Target, Ribonuclease P/MRP protein subunit POP5 from Caridea: MVRFKKRYIVLEVELPPKCKKEDRLLYFSLKNKIRQLHGEYGEAAVEKGLRVKYVNEQTNIAIISVARYAFKLVASTLPFVTKISLKTLYVGASFKHSLLFIKKHHEKTLRALRVSESSVDTQKT

Starting nanobody, the binder, numbered sequentially along the chain shown: QVQLVESGGGLVQAEGSLRLSCLVSGDTFGDYIMGWYRQAPGKQREFVARIGFYDRTNYADSVRGRFTISKDNSKKTLYLQMGSLQPEDTAVYYCRLYDDDDYWGQGTQVTVSS

A model of the two together, with the target as the first chain:
Amino acid sequence: MVRFKKRYIVLEVELPPKCKKEDRLLYFSLKNKIRQLHGEYGEAAVEKGLRVKYVNEQTNIAIISVARYAFKLVASTLPFVTKISLKTLYVGASFKHSLLFIKKHHEKTLRALRVSESSVDTQKT
Amino acid sequence: QVQLVESGGGLVQAEGSLRLSCLVSGDTFGDYIMGWYRQAPGKQREFVARIGFYDRTNYADSVRGRFTISKDNSKKTLYLQMGSLQPEDTAVYYCRLYDDDDYWGQGTQVTVSS
């Protein structure tokens, strides 16, 4: 069995309200845009390696994997996806490092929210 | 090396309850994201539940309110408590540990009779 090297892209995603099949929506949104921008060549280039590894609808975080050789093609497509809003947060070579990023990102966000709450609380209402 | 072994499946009457277990063998359990999937005959494997950082959980809509995922780090065991079981819950249930190449158990059969 031949394995290829992968890249993992951690995305912040803005999903439609009450979406039930988030990983399917994300996958086909990406694949369709790749075909639109890069034709059958682009679609073939991602066929084996493009996967949605993780979607968390509560935190709006997703992880996709892509073959290393197709990374630039996929990365160039991300800003043009229109059915869902995507923002790249992190790119790495392993799933575990992507999880570590998410854990640290989550902790940083929680700290920022507590500081902001303390600073802004008296200005609302 | 990580291995996953499911247990606790079986035959149960509709509206019954069942608890599945997934024993994780290996060194690194605590920081992993883990989940349960199921596959009915002739259908694609589908997501059931996931537990991640800070014990944050996600559920498929079809099981929300009826199933509870949990883990016990001291026993290296993932659980799925299934309540209000219906015939459509009949499937082979698989434990998943999320990694570069995911780890999967061999599955445990759950059969819900009407």

All the structures and binding outcomes described here are computed; none has been measured in an experiment.

### Phenylalanine 53 and tyrosine 98

The first variant carries two mutations in the binder: phenylalanine 53 to valine, in CDR2, and tyrosine 98 to lysine, in CDR3. In the starting design, Phe53 packs against Leu99, Ile102 and Lys103 on a target helix, while Tyr98 rests on the target's Tyr54 and Phe95.

Predicted binding is weaker than for the starting design, which remains the current lead. The variant's pose is too uncertain for new contacts to be read. A likely reason is the loss of apolar and aromatic surface, since valine is smaller than phenylalanine and lysine carries a charge. The two effects cannot be separated.

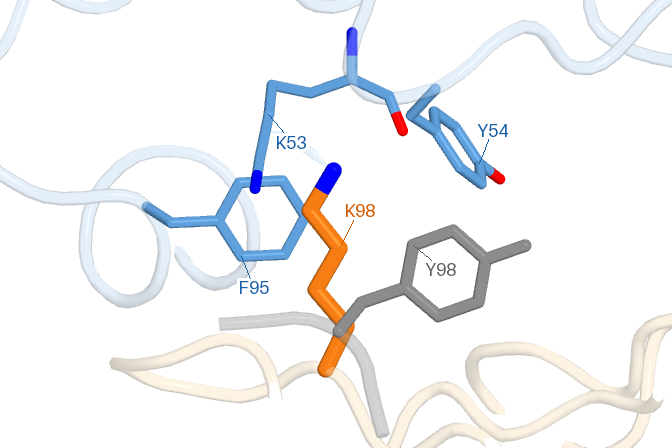
Binder tyrosine 98 (gray) mutated to lysine (orange), near target residues Lys53, Tyr54 and Phe95 (blue), with the variant laid onto the earlier design's pose. The close-ups each come from a single predicted structure, whose polar contacts are dashed; the description keeps to bonds found in a majority of the models.

### Aspartate 31, isoleucine 33 and phenylalanine 53

Three mutations come together here: aspartate 31 to serine and isoleucine 33 to glutamate, both in CDR1, and phenylalanine 53 to tyrosine in CDR2. In the current lead, Asp31 forms a salt bridge with the target's Lys103. Ile33 sits against the target's Tyr54 and Leu99, and Phe53 covers Leu99, Ile102 and Lys103.

The predicted effect is negative, and the lead does not change. No reliable placement emerges for the altered side chains. Serine cannot replace the salt bridge, and glutamate probably sits poorly against Tyr54 and Leu99, but the share of each mutation, including the milder change at position 53, stays unknown.

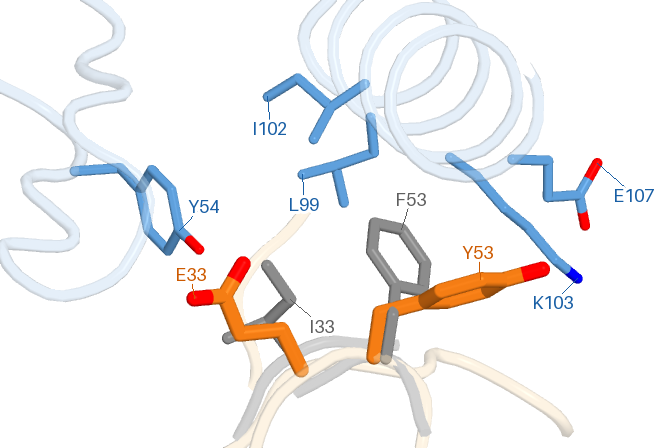
Binder phenylalanine 53 to tyrosine and isoleucine 33 to glutamate, near target residues Tyr54, Leu99, Ile102, Lys103 and Glu107, laid onto the earlier design's pose.

### Glycine 30, arginine 56 and tyrosine 98

This variant combines glycine 30 to serine in CDR1, arginine 56 to isoleucine in CDR2, and tyrosine 98 to tryptophan in CDR3. Gly30 has no steady contact with the target. Arg56 only grazes Gln58, Thr59 and His106 of the target, and Tyr98 packs on its Tyr54 and Phe95.

Predicted binding is stronger, so all three mutations are carried forward in a new current lead. Trp98 keeps its packing on Phe95 and its side chain hydrogen-bonds to the backbone of the target's Lys53. Ser30 still makes no steady contact, and Ile56 lies only loosely near Asn56 and Gln58. The large aromatic side chain at position 98 may help, although the gain belongs to the trio and cannot be assigned to one member.

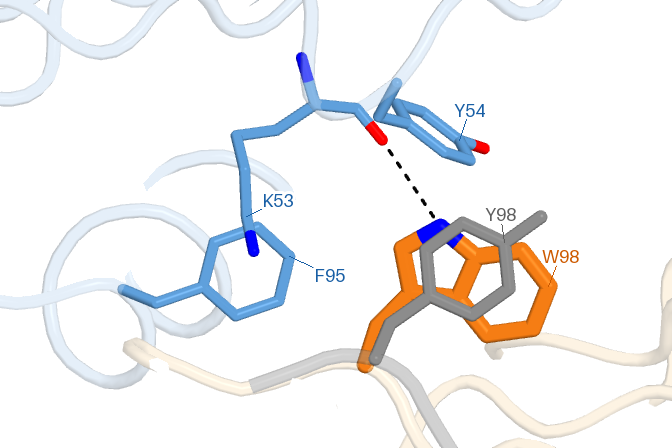
Binder tyrosine 98 to tryptophan, near target residues Lys53, Tyr54 and Phe95.

### Isoleucine 33 to leucine

A single mutation, isoleucine 33 to leucine, changes the shape of an apolar side chain in CDR1 but hardly its size. The isoleucine packs on Tyr54 and Leu99 of the target.

This time the predicted effect is negative, and isoleucine stays in the current lead. Leu33 touches the same two target residues. Around it, however, binder Phe53 gives up Leu99 for His106, and the backbone hydrogen bond from binder Thr57 to the target's Gln58 disappears. The altered side-chain shape may disturb these neighbors, though the contacts at position 33 itself offer no explanation.

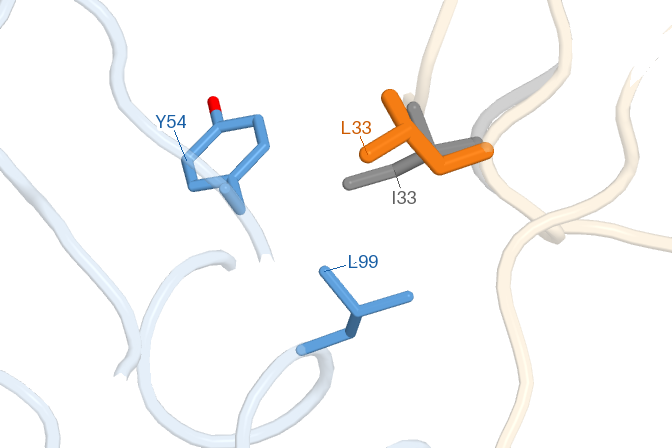
Binder isoleucine 33 to leucine, near target residues Tyr54 and Leu99.

### Isoleucine 33 to tryptophan

The same CDR1 position now receives a much larger side chain, with isoleucine 33 to tryptophan as the only mutation. The residue being replaced makes the apolar contacts with the target's Tyr54 and Leu99 already described.

Predicted binding is far weaker, and the current lead stands. The model gives no trustworthy arrangement for Trp33. Its bulk is the probable problem: a side chain this large may not fit where isoleucine does.

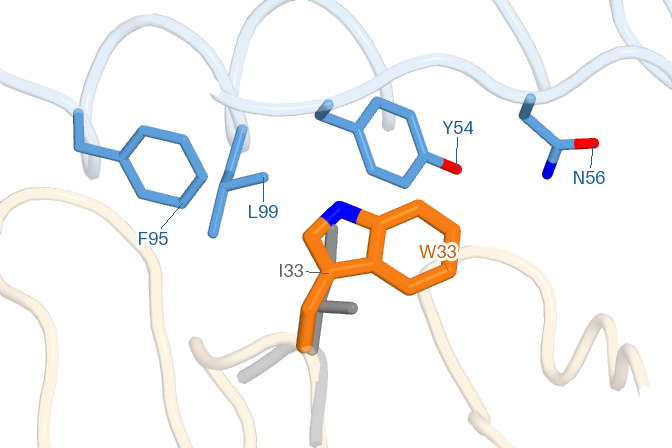
Binder isoleucine 33 to tryptophan, near target residues Tyr54, Asn56, Phe95 and Leu99, laid onto the earlier design's pose.

### Aspartate 55 to glycine

Aspartate 55 to glycine removes a charged side chain from CDR2. Asp55 has no steady contact with the target.

The variant is predicted to bind more weakly than the current lead, which is kept. Gly55 makes no steady contact either, so the interface does not explain the result.

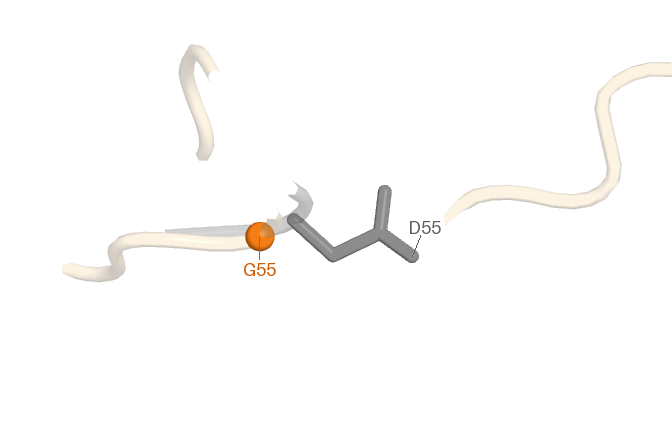
Binder aspartate 55 to glycine, with no target residue close enough to be drawn.

### Arginine 50, asparagine 58 and aspartate 102

Three polar or charged binder residues change at once: arginine 50 to isoleucine and asparagine 58 to histidine, in CDR2, and aspartate 102 to isoleucine, in CDR3. Arg50 packs on the target's Tyr54, and its side chain hydrogen-bonds to the backbone of Val55. Asn58 lies loosely near Asn56, Glu57 and Gln58, and Asp102 forms a salt bridge with Lys53.

The predicted effect is strongly negative, leaving the lead unaltered. None of the three new side chains can be placed with confidence. Isoleucine can supply neither the hydrogen bond of Arg50 nor the charge of Asp102, which probably contributes, but the combination hides how much each position matters.

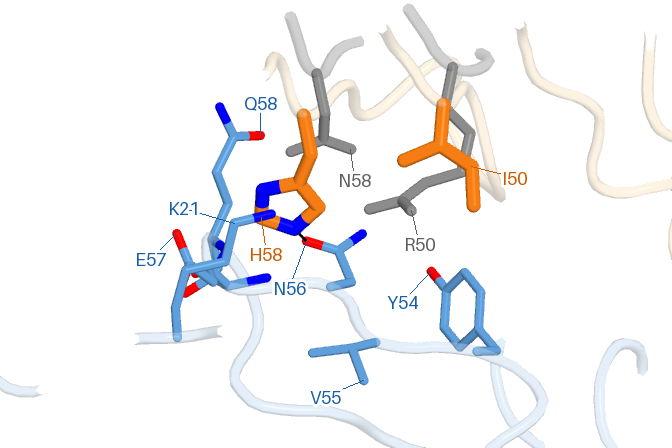
Binder asparagine 58 to histidine and arginine 50 to isoleucine, near target residues Lys21, Tyr54, Val55, Asn56, Glu57 and Gln58.

### Glycine 52 to leucine

Glycine 52 to leucine adds an apolar side chain in CDR2, at a position with no steady contact to the target.

Predicted binding is stronger, and Leu52 enters the current lead. It packs on the target's Tyr54. Elsewhere, binder Phe53 gains packing on His106, binder Tyr54 reaches Lys103, and Asn58 hydrogen-bonds with Asn56. The salt bridge between binder Asp101 and the target's Arg3 is lost. The new apolar contact with Tyr54 is a likely source of the benefit, as this mutation stands alone.

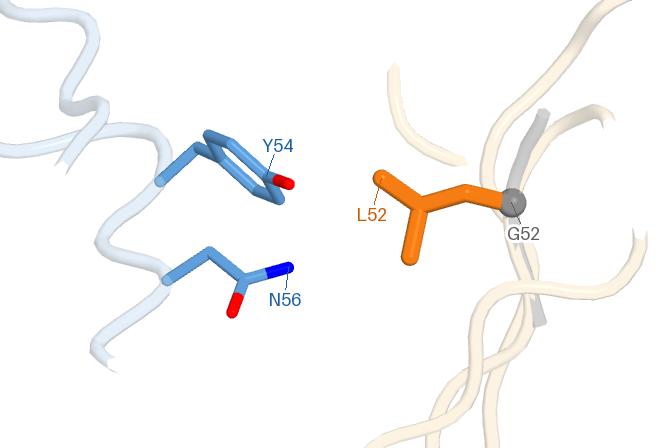
Binder glycine 52 to leucine, near target residues Tyr54 and Asn56.

### Phenylalanine 29, arginine 96 and aspartate 99

This variant joins phenylalanine 29 to proline in CDR1 with arginine 96 to proline and aspartate 99 to tyrosine in CDR3. Phe29 has no steady contact with the target, and Arg96 only skirts Lys53. The backbone of Asp99 hydrogen-bonds to that same lysine.

Predicted binding is far weaker, so the current lead is retained. No dependable contacts can be assigned to the new residues. Proline restricts the backbone and tyrosine is much larger than aspartate, so the loops may no longer hold their former shape. Which mutation does the most harm is not resolved.

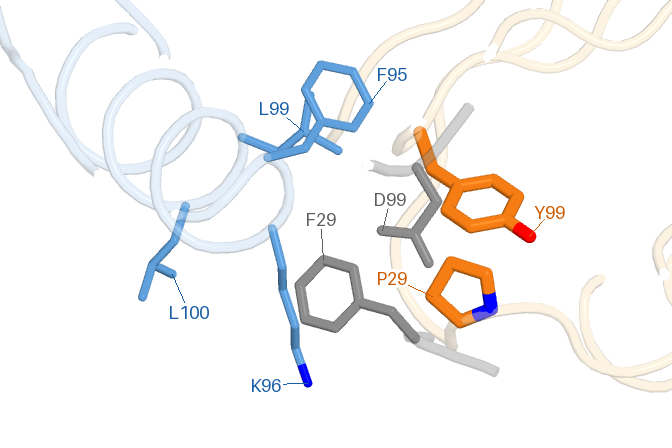
Binder aspartate 99 to tyrosine and phenylalanine 29 to proline, near target residues Phe95, Lys96, Leu99 and Leu100.

### Tyrosine 54 to serine

Tyrosine 54 to serine, in CDR2, is tested alone. The binder's Tyr54 packs on the target's Lys103 and Glu107 and also hydrogen-bonds with Glu107.

The predicted effect is strongly negative, and Tyr54 remains in the lead. Where Ser54 would sit is unclear from the model. Serine keeps a hydroxyl group but lacks the aromatic ring, so the missing packing surface probably matters.

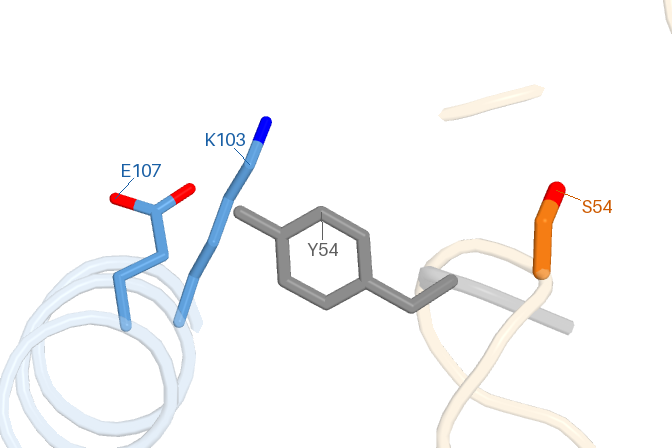
Binder tyrosine 54 to serine, near target residues Lys103 and Glu107.

### Tyrosine 54 and tryptophan 98

Here tyrosine 54 to aspartate in CDR2 accompanies tryptophan 98 to valine in CDR3. Tyr54 makes its contacts with Lys103 and Glu107 of the target. Trp98 packs on Phe95, with a side-chain hydrogen bond to the backbone of Lys53.

Weaker predicted binding follows, and neither mutation is kept. Asp54 has no steady contact with the target, while Val98 still packs on Phe95. The whole pose shifts: binder Ile56 gains His106 and Asn58 packs on Asn56, but the salt bridge from Asp31 to Lys103 is lost, as is the packing of Phe53 on Ile102 and His106. Losing two aromatic side chains is a plausible cause, without showing which loss weighs more.

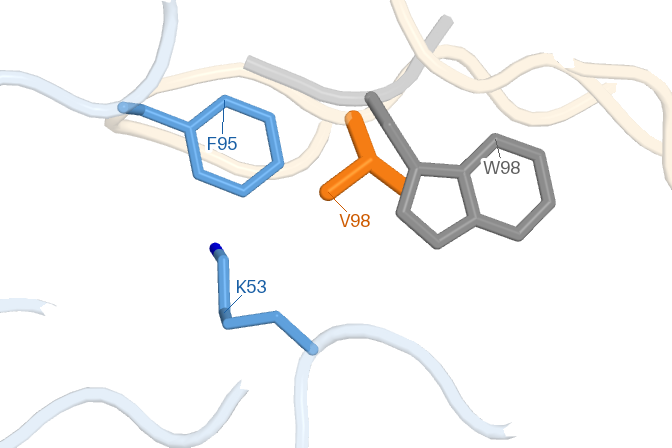
Binder tryptophan 98 to valine, near target residues Lys53 and Phe95.

### Aspartate 99 to tryptophan

Aspartate 99 to tryptophan places a large aromatic residue in CDR3. The contact made by Asp99 is a backbone hydrogen bond to the target's Lys53, not one from its side chain.

Compared with the current lead, this variant is predicted to bind far more weakly, and aspartate is kept. No confident contacts are available for Trp99. Its size may prevent the loop from settling as before, even though the original hydrogen bond does not use the side chain.

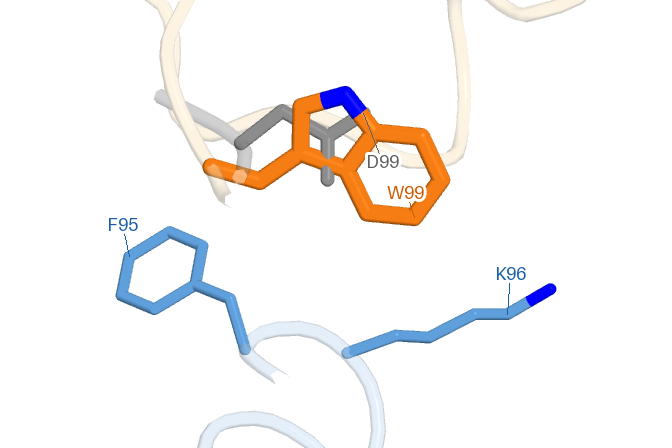
Binder aspartate 99 to tryptophan, near target residues Phe95 and Lys96.

### Arginine 50 and asparagine 58

Two CDR2 mutations are paired: arginine 50 to glutamate and asparagine 58 to serine. Arg50 packs on the target's Tyr54 and uses its side chain to hydrogen-bond to the backbone of Val55, while Asn58 hydrogen-bonds with Asn56.

The predicted effect is strongly negative, and the current lead keeps both original residues. The model cannot place either replacement reliably. Glutamate reverses the charge of arginine and serine is shorter than asparagine, so the former contacts are probably hard to preserve; their separate costs are unknown.

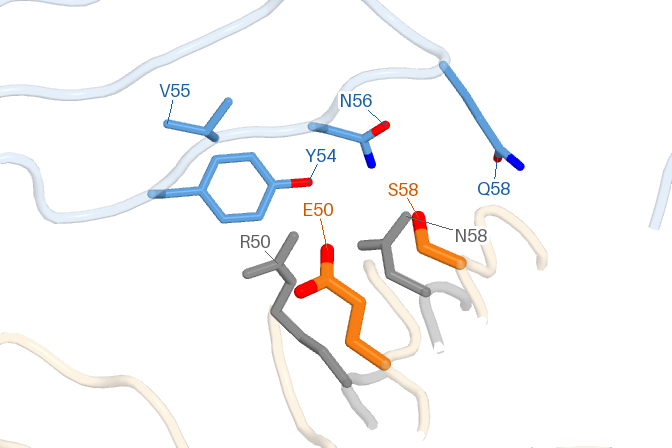
Binder arginine 50 to glutamate and asparagine 58 to serine, near target residues Tyr54, Val55, Asn56 and Gln58.

### Isoleucine 33 and tryptophan 98

Isoleucine 33 to leucine returns, now together with tryptophan 98 to tyrosine. In the current lead, Ile33 packs on Tyr54, Phe95 and Leu99 of the target. Trp98 packs on Phe95 and hydrogen-bonds through its side chain to the backbone of Lys53.

Predicted binding is stronger, and both mutations are carried forward. Leu33 keeps all three contacts, and Tyr98 keeps Phe95 but not the hydrogen bond. Binder Tyr54 and Ile56 now pack on His106, and Asp100 packs on Tyr8. Against this, Phe53 leaves His106, and the backbone hydrogen bond from Asp100 to Lys53 is gone. Leucine may suit the smaller tyrosine better than it suited tryptophan, but Leu52 is also new since leucine was tried alone, so this remains tentative.

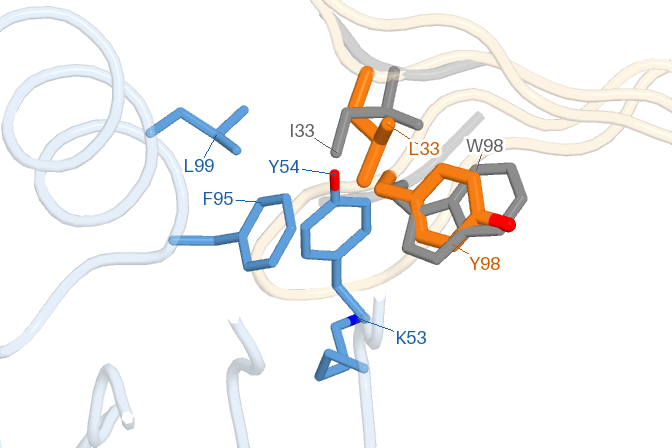
Binder isoleucine 33 to leucine and tryptophan 98 to tyrosine, near target residues Lys53, Tyr54, Phe95 and Leu99.

### Isoleucine 56 to threonine

Isoleucine 56 to threonine replaces an apolar CDR2 side chain with a more polar one. Ile56 packs on the target's His106.

Predicted binding is weaker, and isoleucine stays in the lead. Thr56 has only slight contact with the target's Tyr54, Asn56 and Thr59. The neighboring binder Tyr54 also loses its packing on His106 and Glu107 and its hydrogen bond with Glu107. Less apolar surface at position 56 probably weakens this edge of the interface.

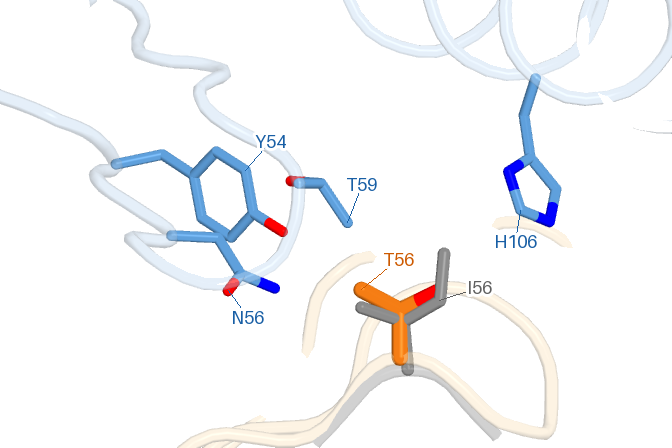
Binder isoleucine 56 to threonine, near target residues Tyr54, Asn56, Thr59 and His106.

### Arginine 96 to serine

Arginine 96 to serine takes a positive charge out of CDR3. Arg96 lies close to the target's Lys53, which has the same charge.

The predicted effect is strongly negative, and Arg96 is retained. Ser96 has no reliable modelled position. Removing a like charge might be expected to help, so the listed contacts do not explain this result; arginine may have a role within the binder itself.

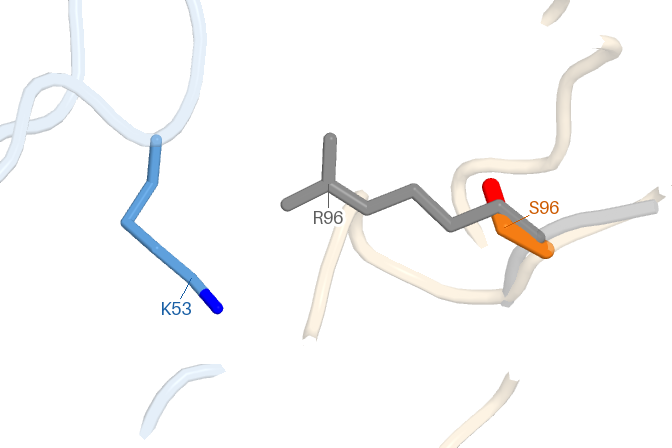
Binder arginine 96 to serine, near target residue Lys53, laid onto the earlier design's pose.

### Aspartate 102 to glycine

Aspartate 102 to glycine, in CDR3, is made alone. Asp102 forms a salt bridge with the target's Lys53.

Predicted binding is far weaker, and the current lead is unchanged. Gly102 makes no steady contact with the target. Binder Leu33 also loses Phe95, and binder Tyr54 loses both its packing on His106 and its hydrogen bond with Glu107. Glycine has no charge to pair with Lys53, which is the likeliest reason.

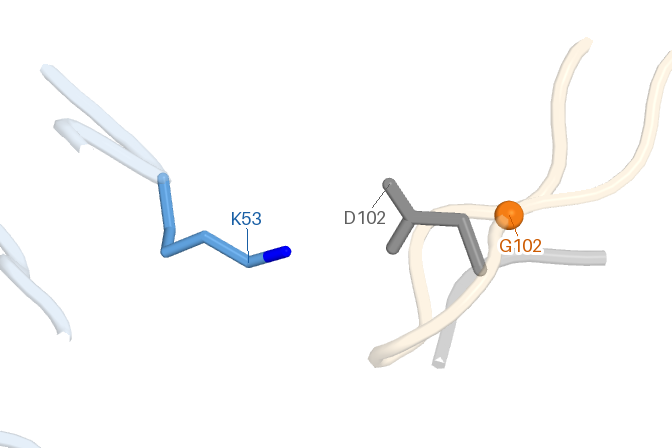
Binder aspartate 102 to glycine, near target residue Lys53.

### Aspartate 55 to asparagine

Aspartate 55 to asparagine exchanges a charged CDR2 side chain for a neutral, polar one of similar size. Asp55 makes no steady contact with the target.

The predicted effect is positive, and Asn55 joins the current lead. It too lacks a steady target contact, so the interface does not account for the improvement. Loss of charge alone is not a sufficient explanation, because glycine also removes it and is predicted to be worse.

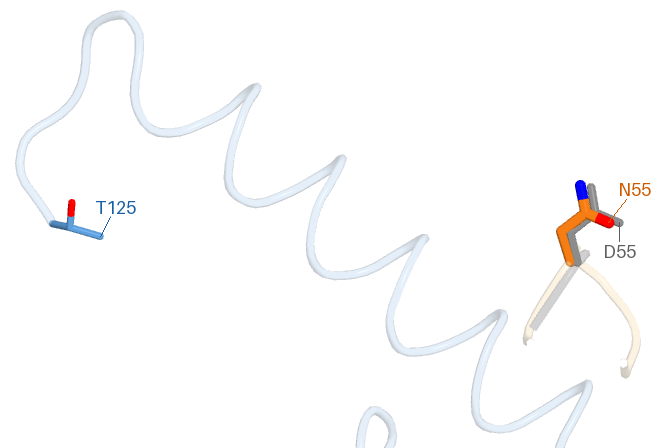
Binder aspartate 55 to asparagine, near target residue Thr125.

### The final design and what the target favors

The variant with Asn55 is the best design overall. It differs from the starting nanobody by Ser30, Leu33, Leu52, Asn55 and Ile56, with tyrosine restored at position 98. Its predicted binding is far stronger than the start's, though its modelled interface is only moderately confident.

Final design: QVQLVESGGGLVQAEGSLRLSCLVSGDTFSDYLMGWYRQAPGKQREFVARILFYNITNYADSVRGRFTISKDNSKKTLYLQMGSLQPEDTAVYYCRLYDDDDYWGQGTQVTVSS

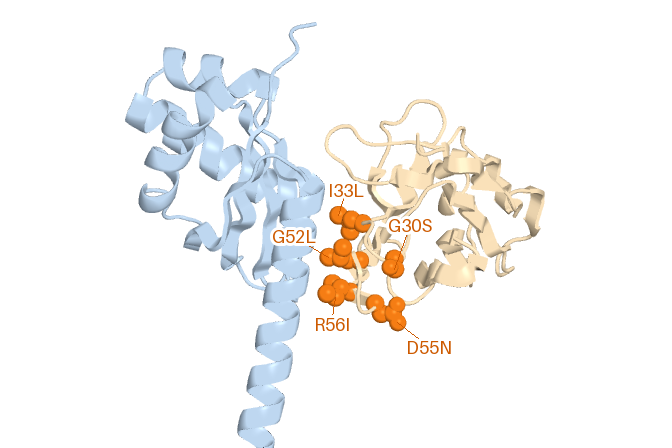
The whole final complex, with the target pale blue, the binder pale orange, and the side chains that differ from the start shown as orange spheres.

The predictions favor an apolar and aromatic center on this target, framed by charged and polar contacts. Around the target's Tyr54, Phe95 and Leu99, they favor a medium-sized apolar residue at binder position 33, leucine at 52 and an aromatic residue at 98. Tryptophan at 33 is best avoided. The choice between isoleucine and leucine there appears to depend on the surrounding residues.

Along the target helix containing Ile102, Lys103, His106 and Glu107, tyrosine at binder position 54 and isoleucine at 56 are favored over the smaller or more polar replacements tried. Phenylalanine at 53 is the safer choice, although its replacements were tested only alongside other mutations.

The target's positive charges favor acidic partners. Asp102 pairs with Lys53, and its replacement by glycine alone is strongly unfavorable. Asp31 pairs with Lys103 and Asp101 with Lys6, but the evidence for Asp31 comes from a combined variant and Asp101 is never mutated. Asp100, also unmutated, hydrogen-bonds with Tyr8.

Arg50 and Asn58 supply polar contacts near Val55 and Asn56 and are best kept together, since their individual contributions are unresolved. In CDR3, the predictions also favor keeping Arg96 and avoiding a bulky aromatic residue at 99. Position 55 favors asparagine over aspartate or glycine, for reasons the contacts do not reveal.